Biochemist: The target is the DUF4129 domain-containing protein from Halomonas, and the binder is a nanobody. Both chains are numbered sequentially.
Target: MADILSWTSLAMTGAGLFVGHILGRKQEKDNRNYHALVPIKEKLYAALDNKRDYVGWQAPTEEDIHRAIARLSKKKALKLSPLFSEYIDAQTFCLRTSEYGEPDFTVEQMSRYRQAADDLLKNL
Starting nanobody: QVQLVESGGGLVQAGGSLRLSCAASGYDFSDYSMGWFRQAPGKEREGVAAMRTLFGSELYADSVKGRFTISRDKGKNTVYLQMDSLKPEDTATYYCAALNSKYPPPYGGHWGQGTQVTVSS

Predicted complex (target, then binder):
Amino acid sequence: MADILSWTSLAMTGAGLFVGHILGRKQEKDNRNYHALVPIKEKLYAALDNKRDYVGWQAPTEEDIHRAIARLSKKKALKLSPLFSEYIDAQTFCLRTSEYGEPDFTVEQMSRYRQAADDLLKNL
Amino acid sequence: QVQLVESGGGLVQAGGSLRLSCAASGYDFSDYSMGWFRQAPGKEREGVAAMRTLFGSELYADSVKGRFTISRDKGKNTVYLQMDSLKPEDTATYYCAALNSKYPPPYGGHWGQGTQVTVSS
């Protein structure tokens, strides 16, 4: 009787500690991922609210994306990788240099940028 | 001070080839993606090709895929655009650009002065 209860109690306690450890680690990863992505979300909202026919300084830059990737868990970074890659590709042909009098970019390339930005934002 | 100087433009018949060069000075390329853009009179500026700092990839506009190739020499101070199977629609002024918004204006990015490419029928 006592030996069976002792083994059962030890097994139940060990399972509870293991589950608690796994959940705690998951919550730490979720918090880290959340904080890594907040700056990207804020900049994407600003970029998508912008009615201009170019990418401005308020949009996430390639450096901003790289910095976020470095802070993400490997699993989250891999999941978002195709969306990050398409966003940076689409952005590359729409960047302004801040010089006045710069030309407008093509409707096709700006449309690709806006779609990539929207797709990225929806999946953060 | 960053300077970008394009060269290698000219007149060529359709189906021909040209190689554009972009010599860069006055900065460290480690923080820049380098790109080629083109603009015909009265038209919008089109991104043509880029070499990305992150992900280590080459990017091409759909209109030039398979015909144009961007490259860089080992010194990292010169970027090239090899243009093959040229079409009259490729006629434009071609600009080299350093593409990065890491620094606040006016240090965000730079254009060269451009080199003319004219493709005759």
Everything here, structures and outcomes alike, is computed from a model's interface score, not measured, so real binding remains unknown. The starting nanobody is the current lead. Its L99, in CDR3, lightly contacts the target's T92 and L95. Should L99->Y be avoided?

Structural biologist: Yes, predicted binding drops sharply, and the starting design stays the current lead. The model finds no reliable placement for Y99. As the only change, it suggests that a large, polar-tipped aromatic suits this spot poorly.

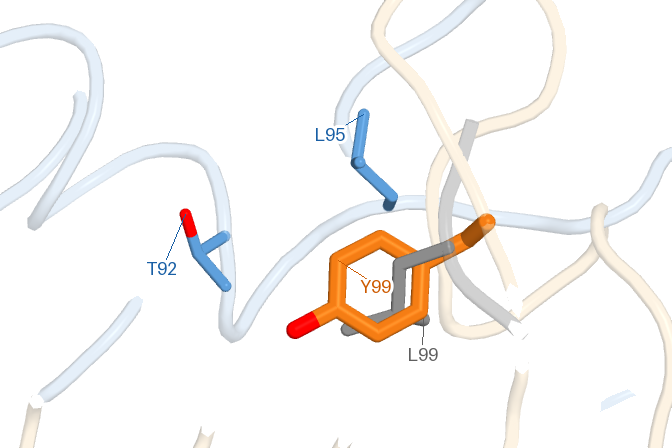
The L99->Y change beside the target's T92 and L95, with the old side chain in gray, the new one in orange and the target in blue, laid onto the earlier design's pose. These views use one predicted model apiece and draw its polar contacts as dashes; only those that persist from model to model count as bonds in the text.

Biochemist: The next mutant combines L54->P, L59->E and L99->E. In CDR2, L54 packs against target E62 and H66 and its backbone hydrogen-bonds to E62, while L59 packs against D89, T92 and F93. L99 is the CDR3 residue near T92 and L95. Would this disrupt binding to the target?

Structural biologist: Yes, binding is predicted to be badly disrupted, so the lead is unchanged. None of the three new residues gets a trustworthy position. E59 would put a negative charge near the target's D89, a plausible cost, but the changes can't be separated.

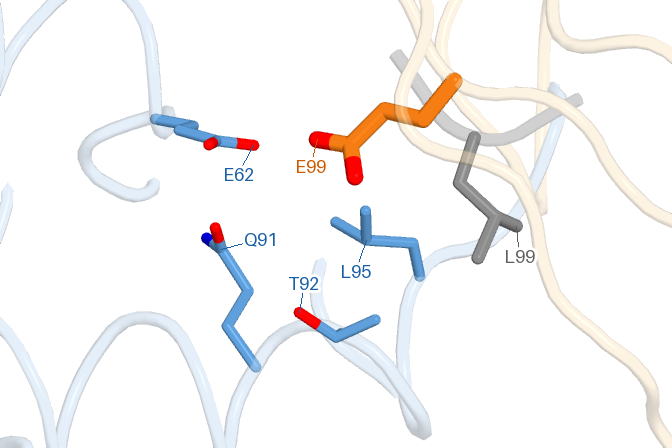
L99->E with the target's E62, Q91, T92 and L95, laid onto the earlier design's pose.

Biochemist: Now A50->M, R52->T, L99->M and P105->Q. In CDR2, A50 lightly meets target T92 and F93, and R52 packs on I88 and forms a salt bridge with D89. In CDR3, L99 sits by T92 and L95, and P105 grazes W57. Describe how this variant binds compared with the current lead.

Structural biologist: It is predicted to bind far more weakly, and the lead stands. The modelled interface is too uncertain to assign new contacts. T52 has no charge to offer D89, which may hurt, but any of the four could be responsible.

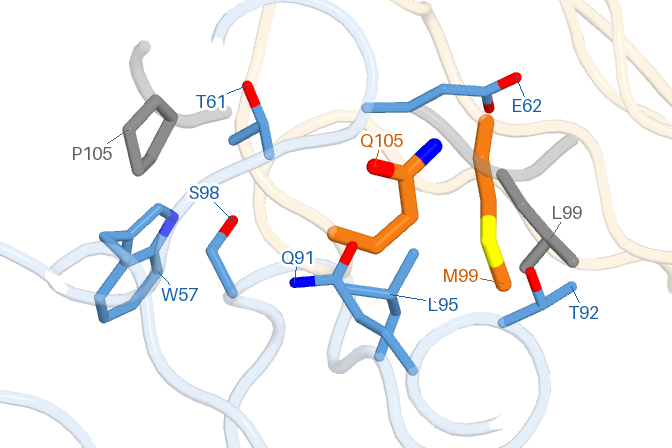
P105->Q and L99->M with the target's W57, T61, E62, Q91, T92, L95 and S98, laid onto the earlier design's pose.

Biochemist: Take F29->L in CDR1 with S101->T and Y107->E in CDR3. F29 and Y107 have no steady target contact, and S101 only brushes T61. Real talk, is this bad news for binding?

Structural biologist: No, it's neutral news: predicted binding is about the same, and the lead isn't replaced. T101 now packs on the target's L95, E107 lightly meets S98, and L29 still touches nothing steadily. These small gains probably add too little to matter.

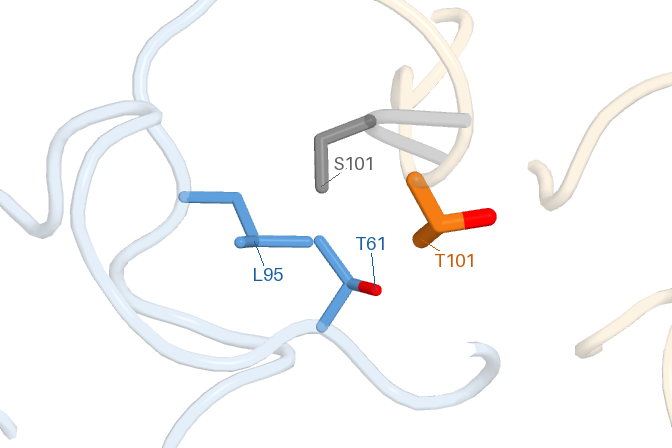
S101->T with the target's T61 and L95.

Biochemist: The next mutant has L59->F, L99->I, K102->Q and P105->I. L59 packs on target D89, T92 and F93. The CDR3 residues make only light contacts: L99 with T92 and L95, K102 with E63, P105 with W57. Should this set be avoided?

Structural biologist: Yes, predicted binding drops steeply, and the lead holds. No dependable pose emerges. Phenylalanine is bulkier than leucine and may not fit at 59, but three other changes share the blame.

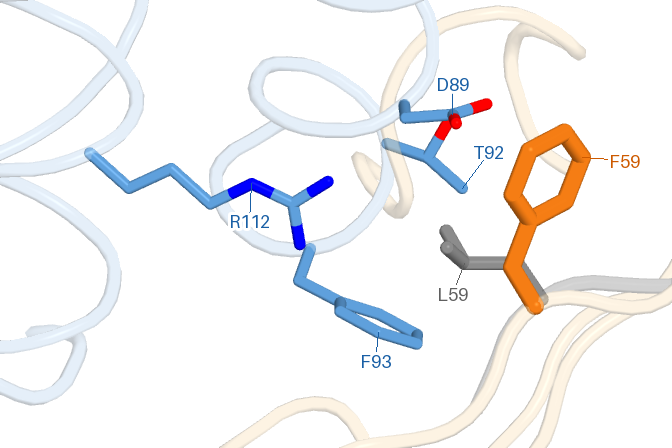
L59->F with the target's D89, T92, F93 and R112, laid onto the earlier design's pose.

Biochemist: Consider L54->I, L59->V, K102->L and H110->N. L54 packs on target E62 and H66 with a backbone hydrogen bond to E62, and L59 packs on D89, T92 and F93. In CDR3, K102 lies near E63 and H110 near T97. Would this disrupt binding to the target?

Structural biologist: Yes, binding is predicted to be disrupted, though less severely than in the previous mutant. The lead remains. The new contacts can't be read with confidence. L102 gives up a positive charge near the target's acidic E63, one possible cost among four.

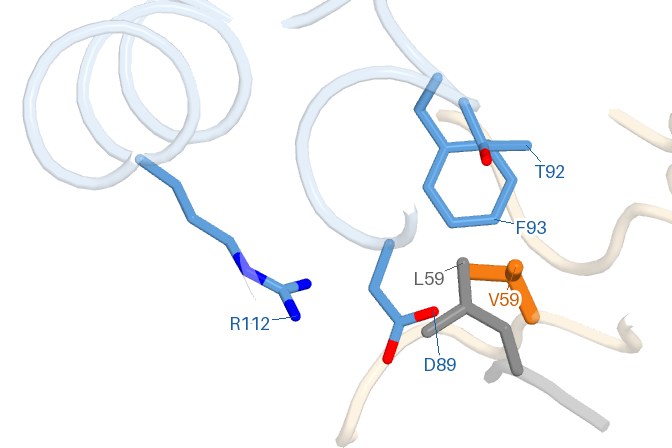
L59->V with the target's D89, T92, F93 and R112.

Biochemist: Now L59->W alone, replacing the leucine that packs on D89, T92 and F93. Describe how it binds compared with the current lead.

Structural biologist: It is predicted to bind far more weakly, so the lead stays. W59 has no settled position in the model. With nothing else altered, the likely problem is tryptophan's much greater size.

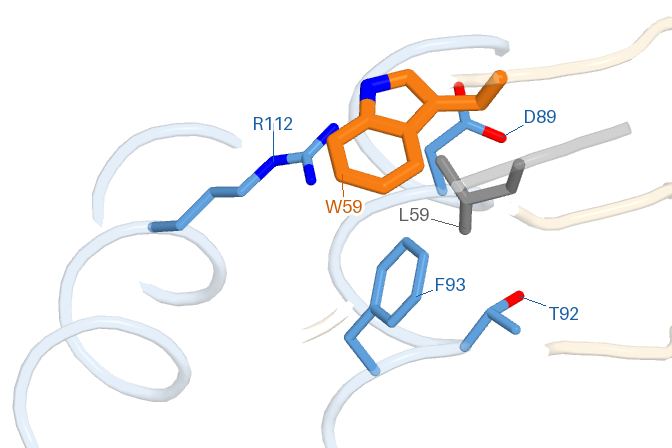
L59->W with the target's D89, T92, F93 and R112.

Biochemist: Back to L99, the CDR3 leucine by target T92 and L95, with L99->A alone. Real talk, is this bad news for binding?

Structural biologist: Yes, predicted binding suffers badly, and the lead is kept. The model can't place the loop reliably. Alanine offers less nonpolar surface, and tyrosine fails here too, so leucine's size and character both seem to matter.

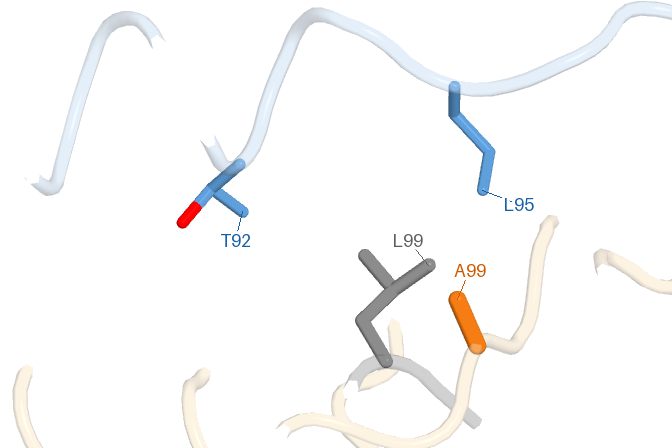
L99->A with the target's T92 and L95.

Biochemist: G109, late in CDR3, just grazes the target's T97. Should G109->L be avoided?

Structural biologist: No, it boosts predicted binding, and this mutant becomes the current lead. L109 lightly meets L95, R96 and T97, probably because it supplies nonpolar surface that glycine lacks. Elsewhere, R52 trades its salt bridge with D89 for hydrogen bonds to T92 and the backbone of I88.

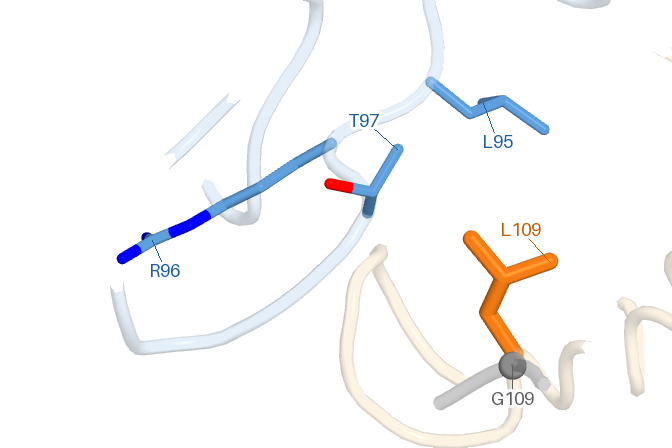
G109->L with the target's L95, R96 and T97.

Biochemist: On that lead, try S33->R, L59->P and S101->T. S33, in CDR1, hydrogen-bonds to target E62. L59 packs on D89, T92 and F93. S101 packs on E62 and makes backbone hydrogen bonds to T61 and E63. Would this disrupt binding to the target?

Structural biologist: Yes, binding is predicted to be strongly disrupted, and the G109->L mutant stays in the lead. Yet R33 forms salt bridges with E62 and D89, P59 keeps D89 and F93, and T101 keeps E62 and E63. The contacts don't explain so large a loss.

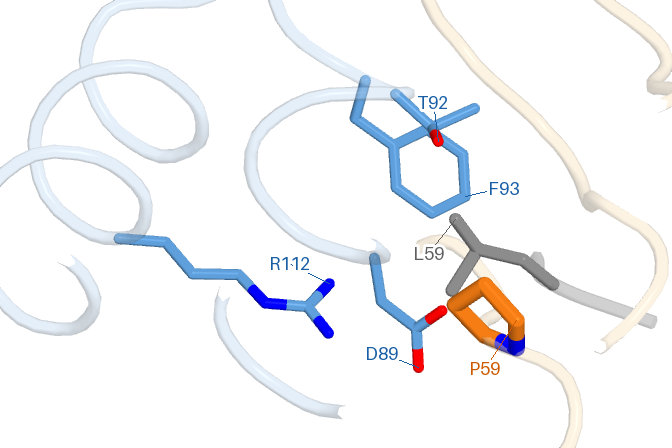
L59->P with the target's D89, T92, F93 and R112.

Biochemist: Then S33->R alone, again replacing the serine that hydrogen-bonds to E62. Describe how it binds compared with the current lead.

Structural biologist: It is predicted to bind far more weakly, so the lead doesn't move. R33 gains a salt bridge with E62 and hydrogen bonds to Q91 and T92, but R52 loses its own salt bridge with E62 and turns to D89. The two arginines may partly duplicate each other, though that hardly accounts for the whole drop.

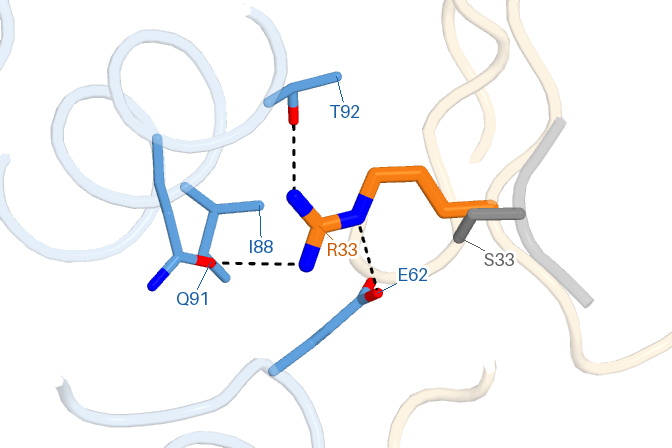
S33->R with the target's E62, I88, Q91 and T92.

Biochemist: Next, L59->N, K102->R and P105->L. L59 packs on target D89, T92 and F93, and K102 on E63. P105 packs on L95 and R96 and pairs backbone to backbone with W57. Real talk, is this bad news for binding?

Structural biologist: Yes, predicted binding suffers heavily, and the lead is untouched. The new residues have no clear modelled positions. Polar N59 is probably a poor replacement for leucine against F93, but the three changes aren't isolated.

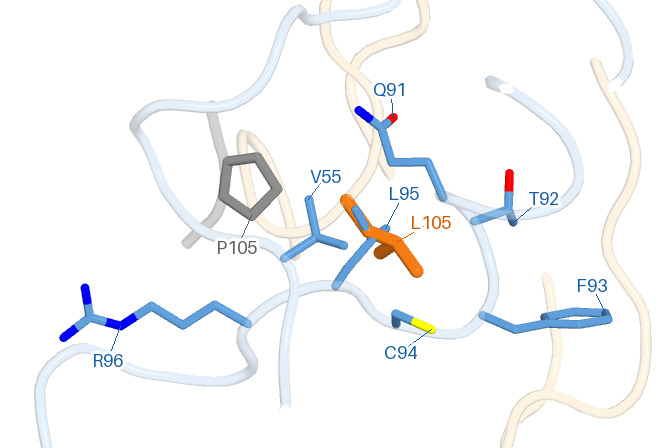
P105->L with the target's V55, Q91, T92, F93, C94, L95 and R96, laid onto the earlier design's pose.

Biochemist: This mutant joins S33->R with T53->N and P106->S. S33 hydrogen-bonds to target E62, as does T53 in CDR2, through both backbone and side chain. P106 packs on R96, S98 and E99. Should the combination be avoided?

Structural biologist: No, it boosts predicted binding and becomes the current lead. R33 makes a salt bridge with D89 and a hydrogen bond to T92. N53 reaches S85 and D89, and S106 bonds to the backbone of R96. Opposite charges and new polar contacts may help. Since S33->R does poorly alone, the gain appears to depend on its company.

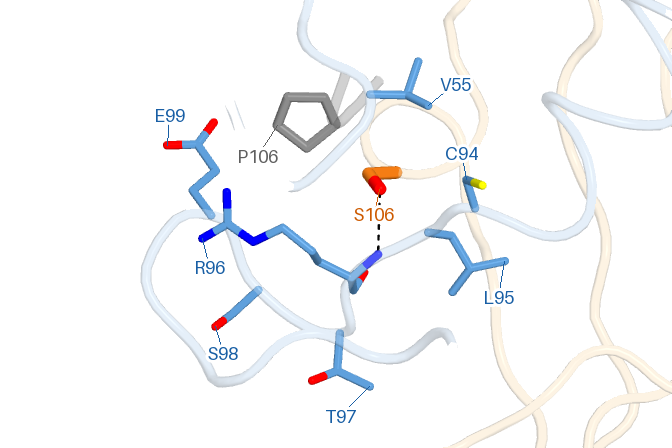
P106->S with the target's V55, C94, L95, R96, T97, S98 and E99.

Biochemist: Onto that lead go R52->T, L59->P, N100->D and Y103->R. R52 and N100 have no steady target contact now. L59 packs on D89, T92 and F93, and Y103 on W57. Would this disrupt binding to the target?

Structural biologist: No, it enhances predicted binding, and all four changes carry forward in the new current lead. T52 packs on I88, P59 keeps D89 and F93, R103 only skims T61, and D100 touches nothing steadily. R33 switches its salt bridge from D89 to E62. Removing R52's charge may leave the acidic surface to R33, but no single change can claim the gain.

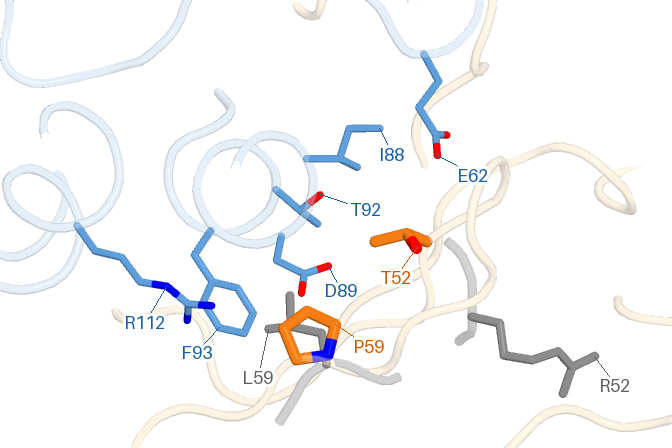
L59->P and R52->T with the target's E62, I88, D89, T92, F93 and R112.

Biochemist: Now S57->R, P59->G and S101->Y. S57 hydrogen-bonds to target D89, and P59 packs on D89 and F93. S101 packs on E62 and pairs backbone to backbone with E63. Describe how this variant binds compared with the current lead.

Structural biologist: It is predicted to bind far more weakly, and the lead survives. No credible set of new contacts appears. G59 has no side chain to pack on D89 and F93, a likely cost, though the other two changes may add to it.

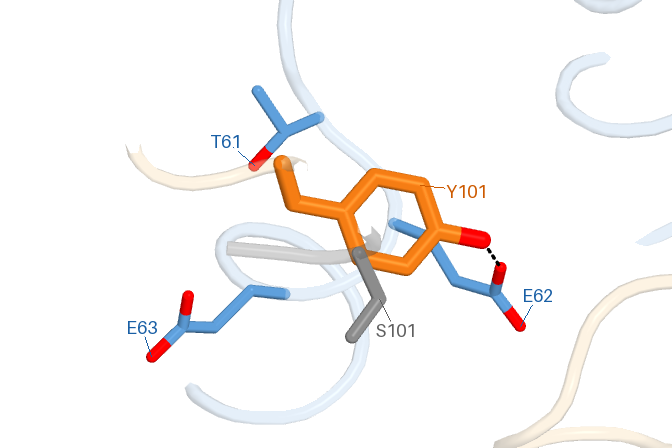
S101->Y with the target's T61, E62 and E63.

Biochemist: Next come R33->S, T52->R, N53->T and P105->S. R33 packs on E62, I88 and T92, with a salt bridge to E62 and hydrogen bonds to Q91 and T92. T52 packs on I88, N53's backbone bonds to E62, and P105 packs on G56 and L95. Real talk, is this bad news for binding?

Structural biologist: Yes, predicted binding suffers, by a clear but not extreme margin, and the lead stays. R52 takes over the salt bridge with E62 and also meets I88 and T92. S33 still bonds to E62, T53 only skims it, and S105 keeps L95. With so much of the arginine's role restored, the contacts don't show why it loses.

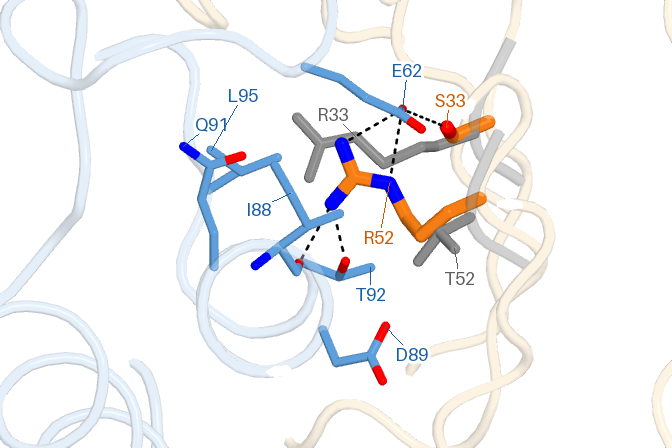
T52->R and R33->S with the target's E62, I88, D89, Q91, T92 and L95.

Biochemist: And R33->D, F55->M and S101->G? R33 has the same E62, I88, Q91 and T92 contacts. F55, in CDR2, packs on I69, S81, F84, S85 and I88. S101 packs on E62 and pairs with E63's backbone. Should this be avoided?

Structural biologist: Yes, predicted binding drops drastically, and the lead is unchanged. The model offers no firm pose. D33 would set a negative charge against the acidic E62, probably a real penalty, although F55 and S101 change as well.

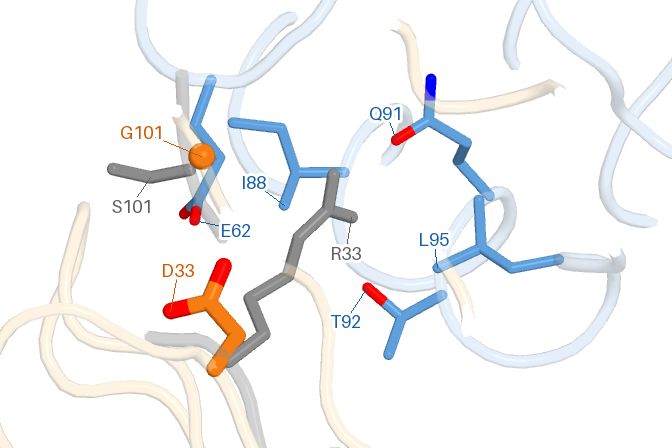
R33->D and S101->G with the target's E62, I88, Q91, T92 and L95, laid onto the earlier design's pose.

Biochemist: Which mutant leads overall?

Structural biologist: The one that added R52->T, L59->P, N100->D and Y103->R to G109->L, S33->R, T53->N and P106->S. It is predicted to bind far better than the starting nanobody.
Final nanobody: QVQLVESGGGLVQAGGSLRLSCAASGYDFSDYRMGWFRQAPGKEREGVAAMTNLFGSEPYADSVKGRFTISRDKGKNTVYLQMDSLKPEDTATYYCAALDSKRPPSYGLHWGQGTQVTVSS

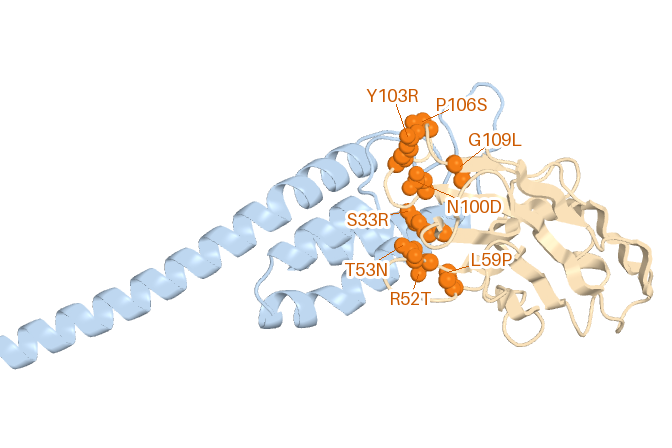
The whole final complex, with the target in pale blue, the binder in pale orange, and side chains that differ from the start as orange spheres.

Biochemist: So what does this target want from a binder?

Structural biologist: The predictions favor nonpolar side chains at the centre. L54 and F55 cover I69, F84 and I88, and every mutant that alters either one loses, always with other changes present. Position 99 favors leucine: alanine and tyrosine each fail alone. Position 59 accepts leucine or, in the final setting, proline; tryptophan fails alone, and the other replacements fail in company. L109 is the one gain credited to a single change, beside L95, R96 and T97.

Around that centre, the target's E62 and D89 favor a positive charge. R33 supplies it, but only with suitable neighbours, and T52 accompanies it in the best design. Keep K102 near E63, and avoid adding acids facing E62 or D89. S101 tolerates threonine in one neutral mutant, while P105 is best left alone, since every set that replaces it loses. The framework stretch from E44 to G47 lines P103 to T106 and Q109, but it is never varied, so its importance is untested.